Designing a minibinder against a DUF6457 domain-containing protein

A tryptophan, with its broad indole ring, is the landmark of this site on the DUF6457 domain-containing protein from Ornithinimicrobiaceae. The mostly helical surface also offers a tyrosine, many aliphatic side chains and a few charges.

Target sequence: MSGASEIEQQHRQWLDRVGEVVGEPLDGRAVERVLELAKRVAHGADRPLALVAAYALGVAVARGADADATARRIADLGGQD

Starting minibinder, 84 residues: KKSSSSSSDEEELIEELLALLFAAAGYKVAKAKKKGKKGAKKAIKALIELLERGVKMIEDSGDEDFVKLAKAIIKADRDFVDKE

Backbone model:
Amino acid sequence: MSGASEIEQQHRQWLDRVGEVVGEPLDGRAVERVLELAKRVAHGADRPLALVAAYALGVAVARGADADATARRIADLGGQD
Amino acid sequence: KKSSSSSSDEEELIEELLALLFAAAGYKVAKAKKKGKKGAKKAIKALIELLERGVKMIEDSGDEDFVKLAKAIIKADRDFVDKE
Repeated sequence: MSGASEIEQQHRQWLDRVGEVVGEPLDGRAVERVLELAKRVAHGADRPLALVAAYALGVAVARGADADATARRIADLGGQD
Repeated sequence: KKSSSSSSDEEELIEELLALLFAAAGYKVAKAKKKGKKGAKKAIKALIELLERGVKMIEDSGDEDFVKLAKAIIKADRDFVDKE
């Protein structure tokens, strides 16, 4: 995430709004985890699949799965080649 | 002067933010399916509205399959929240 400061400000504004909607501040590790997963899947498989991967991670965490392990497993599926 | 040739960067930023919103939606919906929708319905509807607005920002310039999948997930979550 480098480049124009306007993009970084918009990114921060979206994060603030998401925290308000969820009812709690977004954890910085959770944000980094989702963004890394989305980039790995988009790069290693296909851009649209990044959305599914992010959604699935949220579902898995809600069901009690380990967030880091699950994100790594999903990313490995997309990052094979 | 920071707007020259930055439209693809803006699209990528929006797609990344959508990924964060989808992860939050998946979490909230899965919790609601397990614990019931009471207390969670407003939060899920608010997430759906944010998702719809984010998709609308990129639907003309974004990857067609990306937009299609995003809309499909949003529809499924809306159907879930409206059903019960």

All structures and binding changes here come from a computational model, and none is measured. Substitutions are always in the binder, and each variant is compared with the parent sequence, the best design so far.

1. Consider E16M/G26S. Does it raise, lower, or preserve binding to the target? Prediction: Lowers it sharply, leaving no reliable pose. In binder helix 1, E16 forms a salt bridge with target K39, which methionine cannot do, while G26 grazes target Y55, G58 and V59. Lost charge pairing or crowding by serine could be responsible.

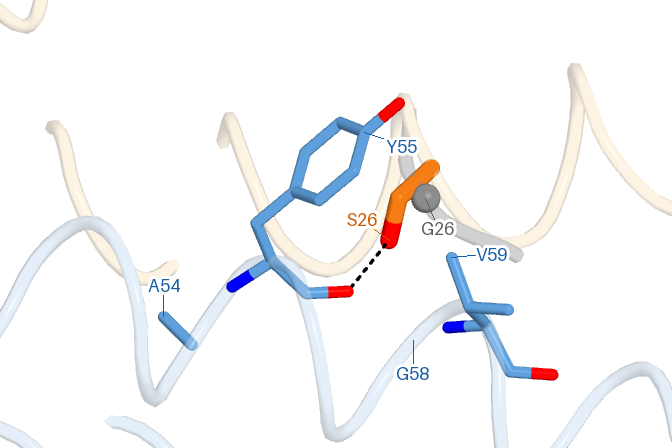
G26S beside target Y55, G58 and V59, with the old residue gray, the new orange and the target's blue. The close-ups each come from a single predicted structure, whose polar contacts are dashed; some don't hold up in repeat predictions, and the text doesn't count them.

2. Would dropping Y27E/A30I from the panel mean missing a better binder? Prediction: No, binding declines steeply, and the placement becomes uncertain. Binder Y27 covers target G58, V61 and A62, and binder A30 meets target V59. Glutamate may suit that nonpolar patch poorly, or isoleucine may be too bulky.

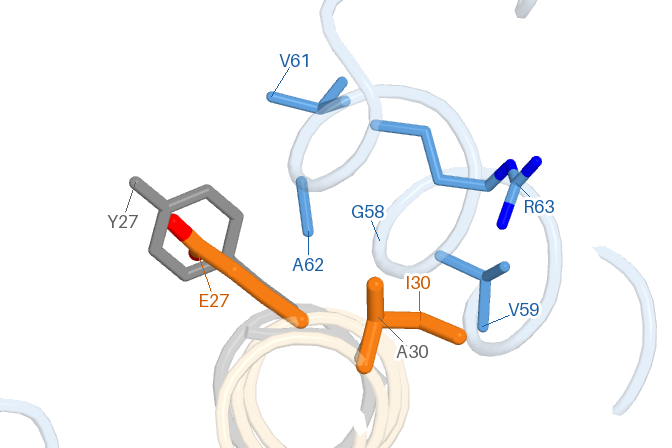
Y27E/A30I with target G58, V59, V61 and A62.

3. Up, down, or flat: how does E10L/F22N/Y27H/L47M affect binding? Prediction: Far down, with no dependable docking. Binder F22 normally rests against target L51 and Y55, so a small polar amide there plausibly costs hydrophobic packing, though the other substitutions may contribute.

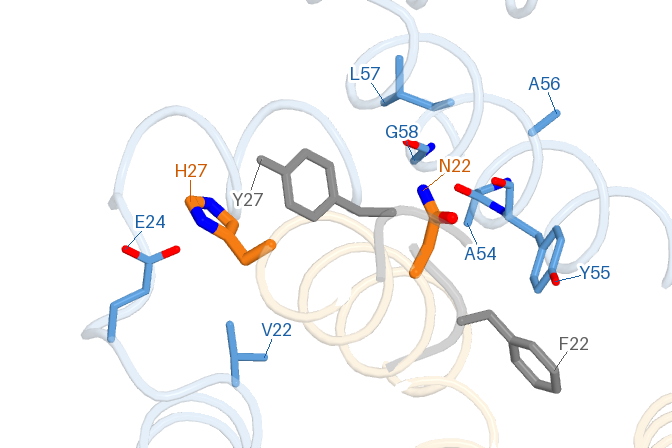
Y27H/F22N, laid onto the parent's pose, near target E24, Y55 and G58.

4. Does L17G/G26S raise, lower, or preserve binding? Prediction: Lowers it greatly, and no convincing complex emerges. Glycine removes the leucine side chain lying against target H11 and W14 and may loosen helix 1. Serine again adds bulk near target G58, but the effects cannot be separated.

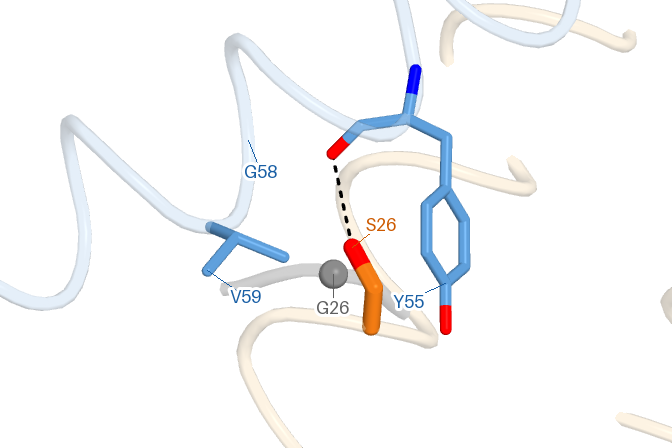
G26S facing target Y55, G58 and V59.

5. Would skipping L20Y/D77E mean missing a better binder? Prediction: No, binding falls heavily, without a settled pose. Binder L20 sits among target V31, V34 and L35, where tyrosine may not fit. In binder helix 3, D77 hydrogen-bonds to target Y55, a geometry the longer glutamate could disturb.

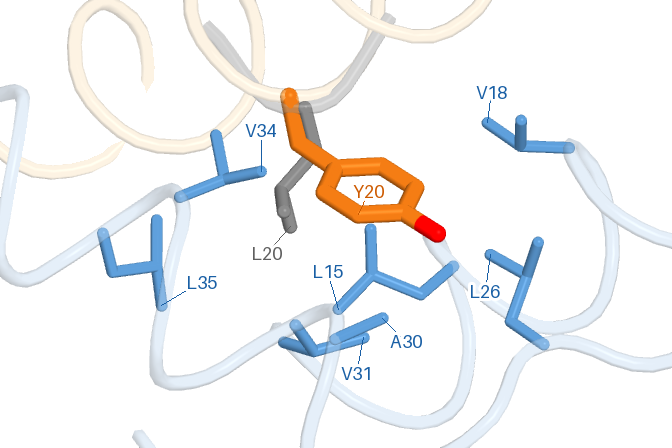
L20Y among target V31, V34 and L35.

6. Up, down, or flat: where does K2N/A25L/Y27K/A43Q take binding? Prediction: Up. Binder L25 packs against target Y55, which alanine only brushes. Binder K27 keeps the tyrosine's contacts and adds a salt bridge to target E24, suggesting that a nonpolar stem with a positive tip suits this spot. In helix 2, binder Q43 reaches target V22, while loop position 2 still makes no lasting contact. The credit is shared, and all four are carried forward.

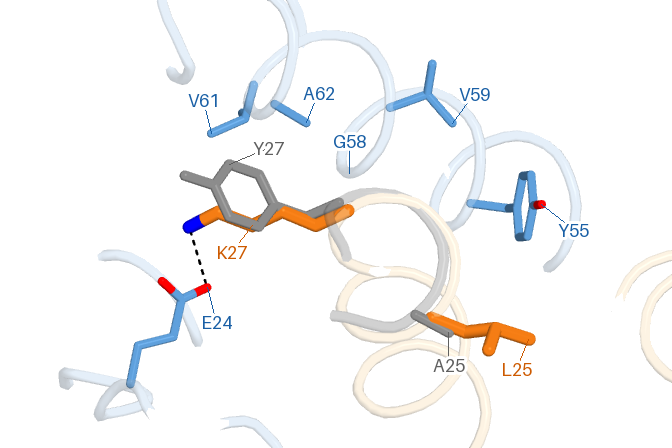
Y27K/A25L with target E24, Y55, G58, V61 and A62.

7. Consider L25W/I73V. Is binding raised, lowered, or preserved? Prediction: Lowered greatly, with no trustworthy pose. Both parent residues touch target Y55, from binder helices 1 and 3. Tryptophan may overcrowd that ring, while the shorter valine may leave a gap.

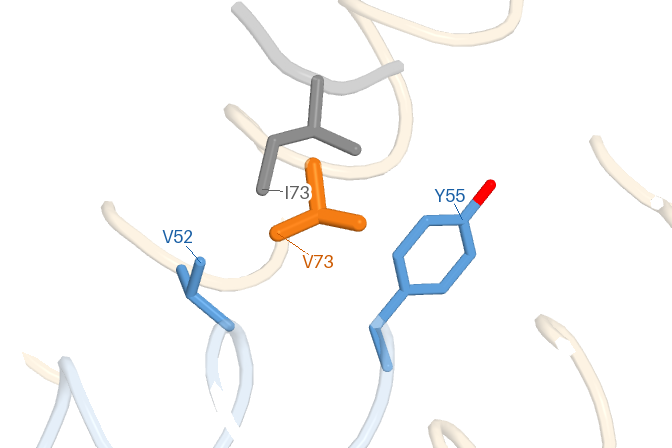
I73V beside target V52 and Y55.

8. Would leaving out L17K/K31R mean missing a better binder? Prediction: Yes, it binds better. Lysine retains leucine's contact with target W14, and binder L20 now touches that ring too. Yet binder position 31 loses its salt bridge to target E24 and only skims target A62, so the contacts do not readily explain the gain. Both substitutions join the parent sequence.

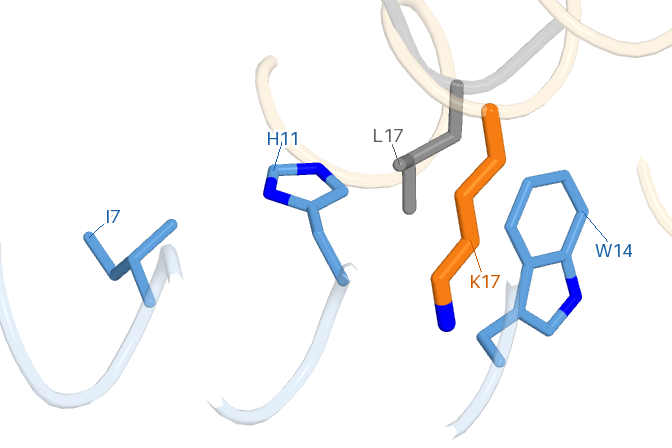
L17K near target I7, H11 and W14.

9. Up, down, or flat: how does A30S/L69F affect binding? Prediction: Flat. Serine keeps alanine's contact with target V59. In helix 3, phenylalanine retains target P48 and V52 and adds target L49 and L51. The wider contact brings the pair no clear benefit, and the parent sequence stays.

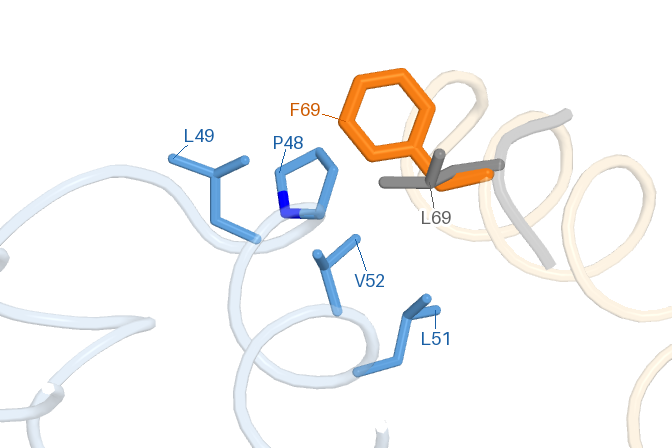
L69F against target P48, L49, L51 and V52.

10. Does K17R/A23W/G26H/F66L raise, lower, or preserve binding? Prediction: Lowers it sharply. Binder W23 reaches beyond target V34 and A54 to target A30, L57 and G58, and binder H26 meets target Y55. However, binder L25 loses target Y55, binder K27 loses target E24 and V61, and binder position 66 loses target R47. The larger side chains may wedge helix 1 away.

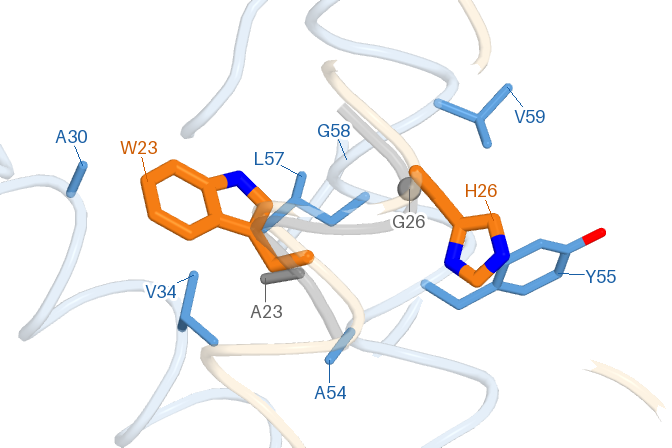
A23W/G26H with target V34, A54, Y55 and G58.

11. Would dropping K17I/F22Q/K27N/A46V mean missing a better binder? Prediction: No, binding is much weaker and the pose unresolved. Glutamine puts a polar group where phenylalanine meets target L51 and Y55, and asparagine cannot supply lysine's salt bridge to target E24. Either could matter, but neither is tested alone.

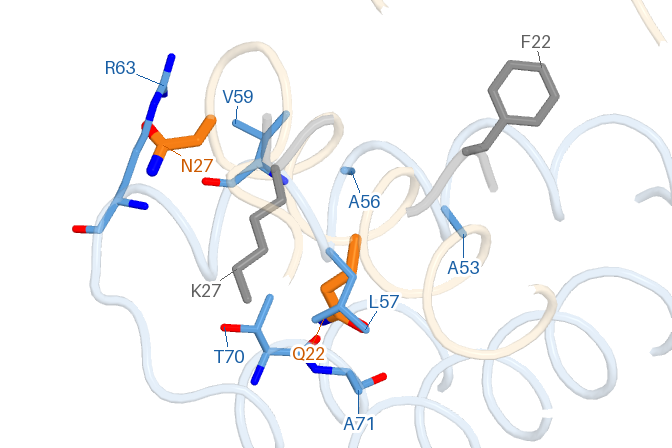
K27N/F22Q, superimposed on the parent's pose, near target A56, L57 and V59.

12. Up, down, or flat: what does K17R/L21Y do to binding? Prediction: Far down. Both positions still touch target W14, and tyrosine keeps target V18. Elsewhere, binder L47 loses target V22, while binder L50 and I73 gain contacts. These shifts hardly explain the loss, though burying tyrosine's hydroxyl might be costly.

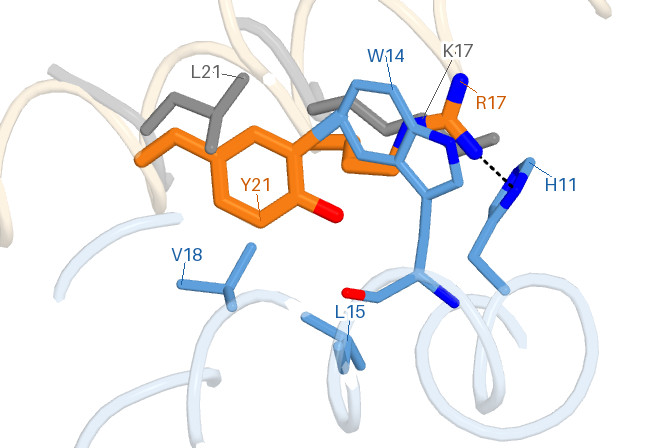
L21Y/K17R beside target H11, W14 and V18.

13. Consider L18D/Q43F. Does it raise, lower, or preserve binding? Prediction: Lowers it severely, with no credible arrangement of the complex. Binder L18 only brushes target L51, but aspartate could weaken helix 1 or bring charge into nonpolar surroundings. Phenylalanine may also fit poorly where glutamine meets target V21 and V22.

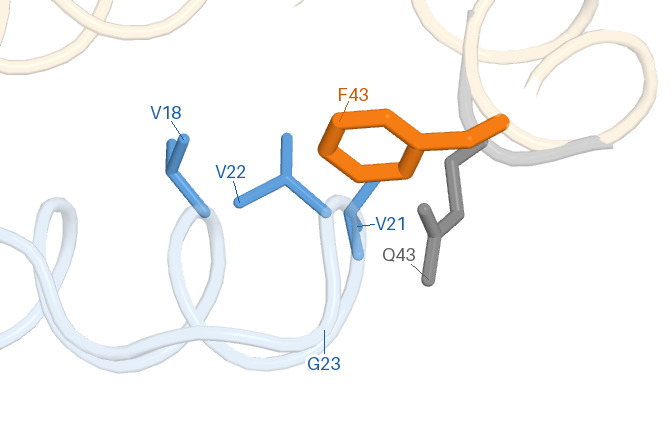
Q43F, overlaid on the parent's pose, near target V21 and V22.

14. Would omitting S5N/F22L mean missing a better binder? Prediction: No, it binds about the same, so the parent sequence stands. Leucine preserves the packing against target L51 and Y55, suggesting that binder position 22 can do without a ring if it stays hydrophobic. Loop position 5 has no stable target contact either way.

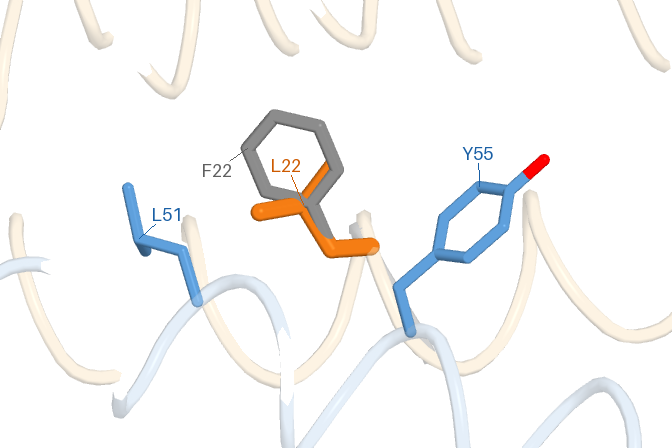
F22L against target L51 and Y55.

15. Up, down, or flat: how does K17M/Q43K affect binding? Prediction: Down. Methionine touches target H11 as well as W14, but binder L20 loses that tryptophan. Binder position 43 keeps target V21 and gives up target V22. The lost packing may outweigh the addition.

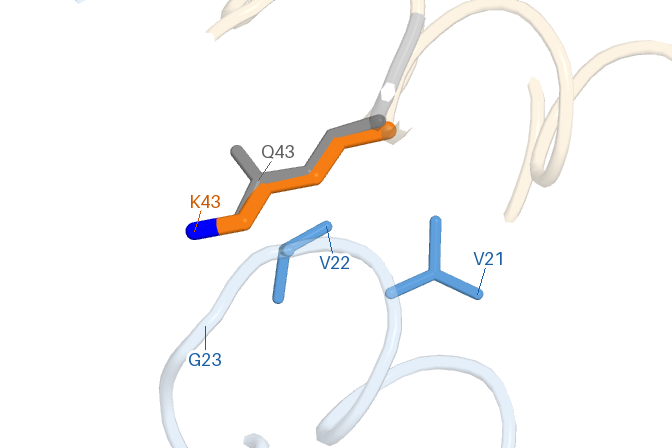
Q43K near target V21, V22 and G23.

16. Does S7I/I73M raise, lower, or preserve binding? Prediction: Raises it. Binder M73 keeps target Y55 and adds target L51 and V52, perhaps because its flexible chain reaches farther than branched isoleucine. Binder I7, in a loop, just grazes target R47, and binder D65 loses target P48. Methionine seems the likelier contributor, though it is not isolated. Both substitutions are carried forward.

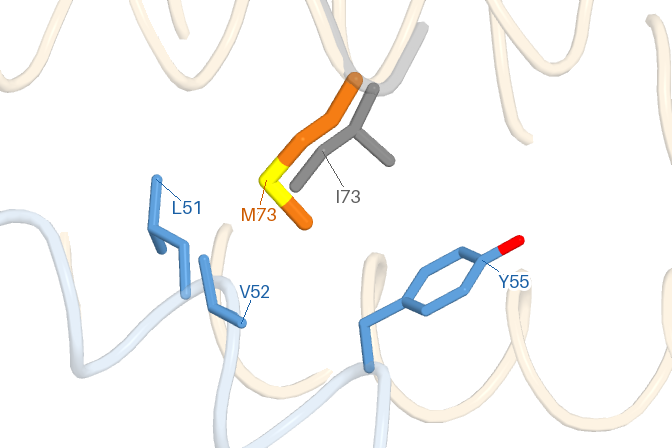
I73M with target L51, V52 and Y55.

17. Would dropping L21I/L47E mean missing a better binder? Prediction: No, binding declines. Isoleucine keeps target W14 but loses target V18, and glutamate keeps target V22 but loses target V21. Although binder L50 picks up target V21, the two leucines appear to cover this hydrophobic stretch better.

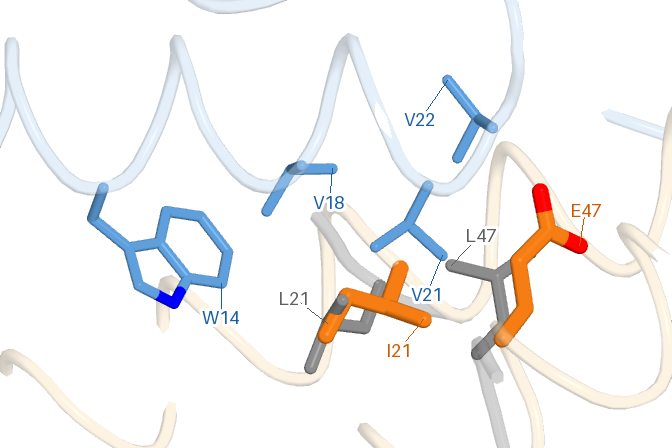
L21I/L47E beside target W14, V18, V21 and V22.

The best design overall is variant 16, which carries K2N/S7I/L17K/A25L/Y27K/K31R/A43Q/I73M and is predicted to bind far better than the start.

Final sequence: KNSSSSISDEEELIEEKLALLFAALGKKVARAKKKGKKGAKKQIKALIELLERGVKMIEDSGDEDFVKLAKAMIKADRDFVDKE

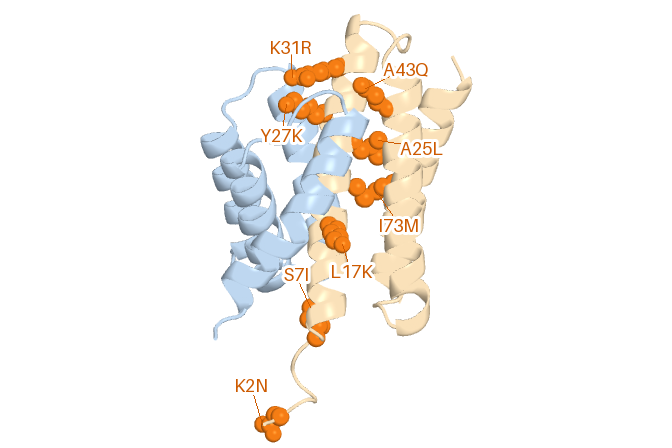
The final complex, with the target pale blue, the binder pale orange and side chains changed from the start as orange spheres.

The predictions favor hydrophobic coverage of both target rings, though every variant combines substitutions, so individual preferences are inferred. Binder L20 and L21, joined by K17, cover target W14, with binder L47 on target V21 and V22. Target Y55 is best served by phenylalanine or leucine at binder position 22, leucine at 25, methionine at 73 and a hydrogen-bonding aspartate at 77. Among the polar contacts, binder K27 pairs with target E24, binder E15 pairs with target R47, and binder K28 and Q43 hydrogen-bond to the backbone of target V22.

The predictions also favor keeping binder positions 23 and 26 small, and avoiding polar amides at 22, tyrosine at 20 or 21, and acidic side chains at 18, 27 or 47.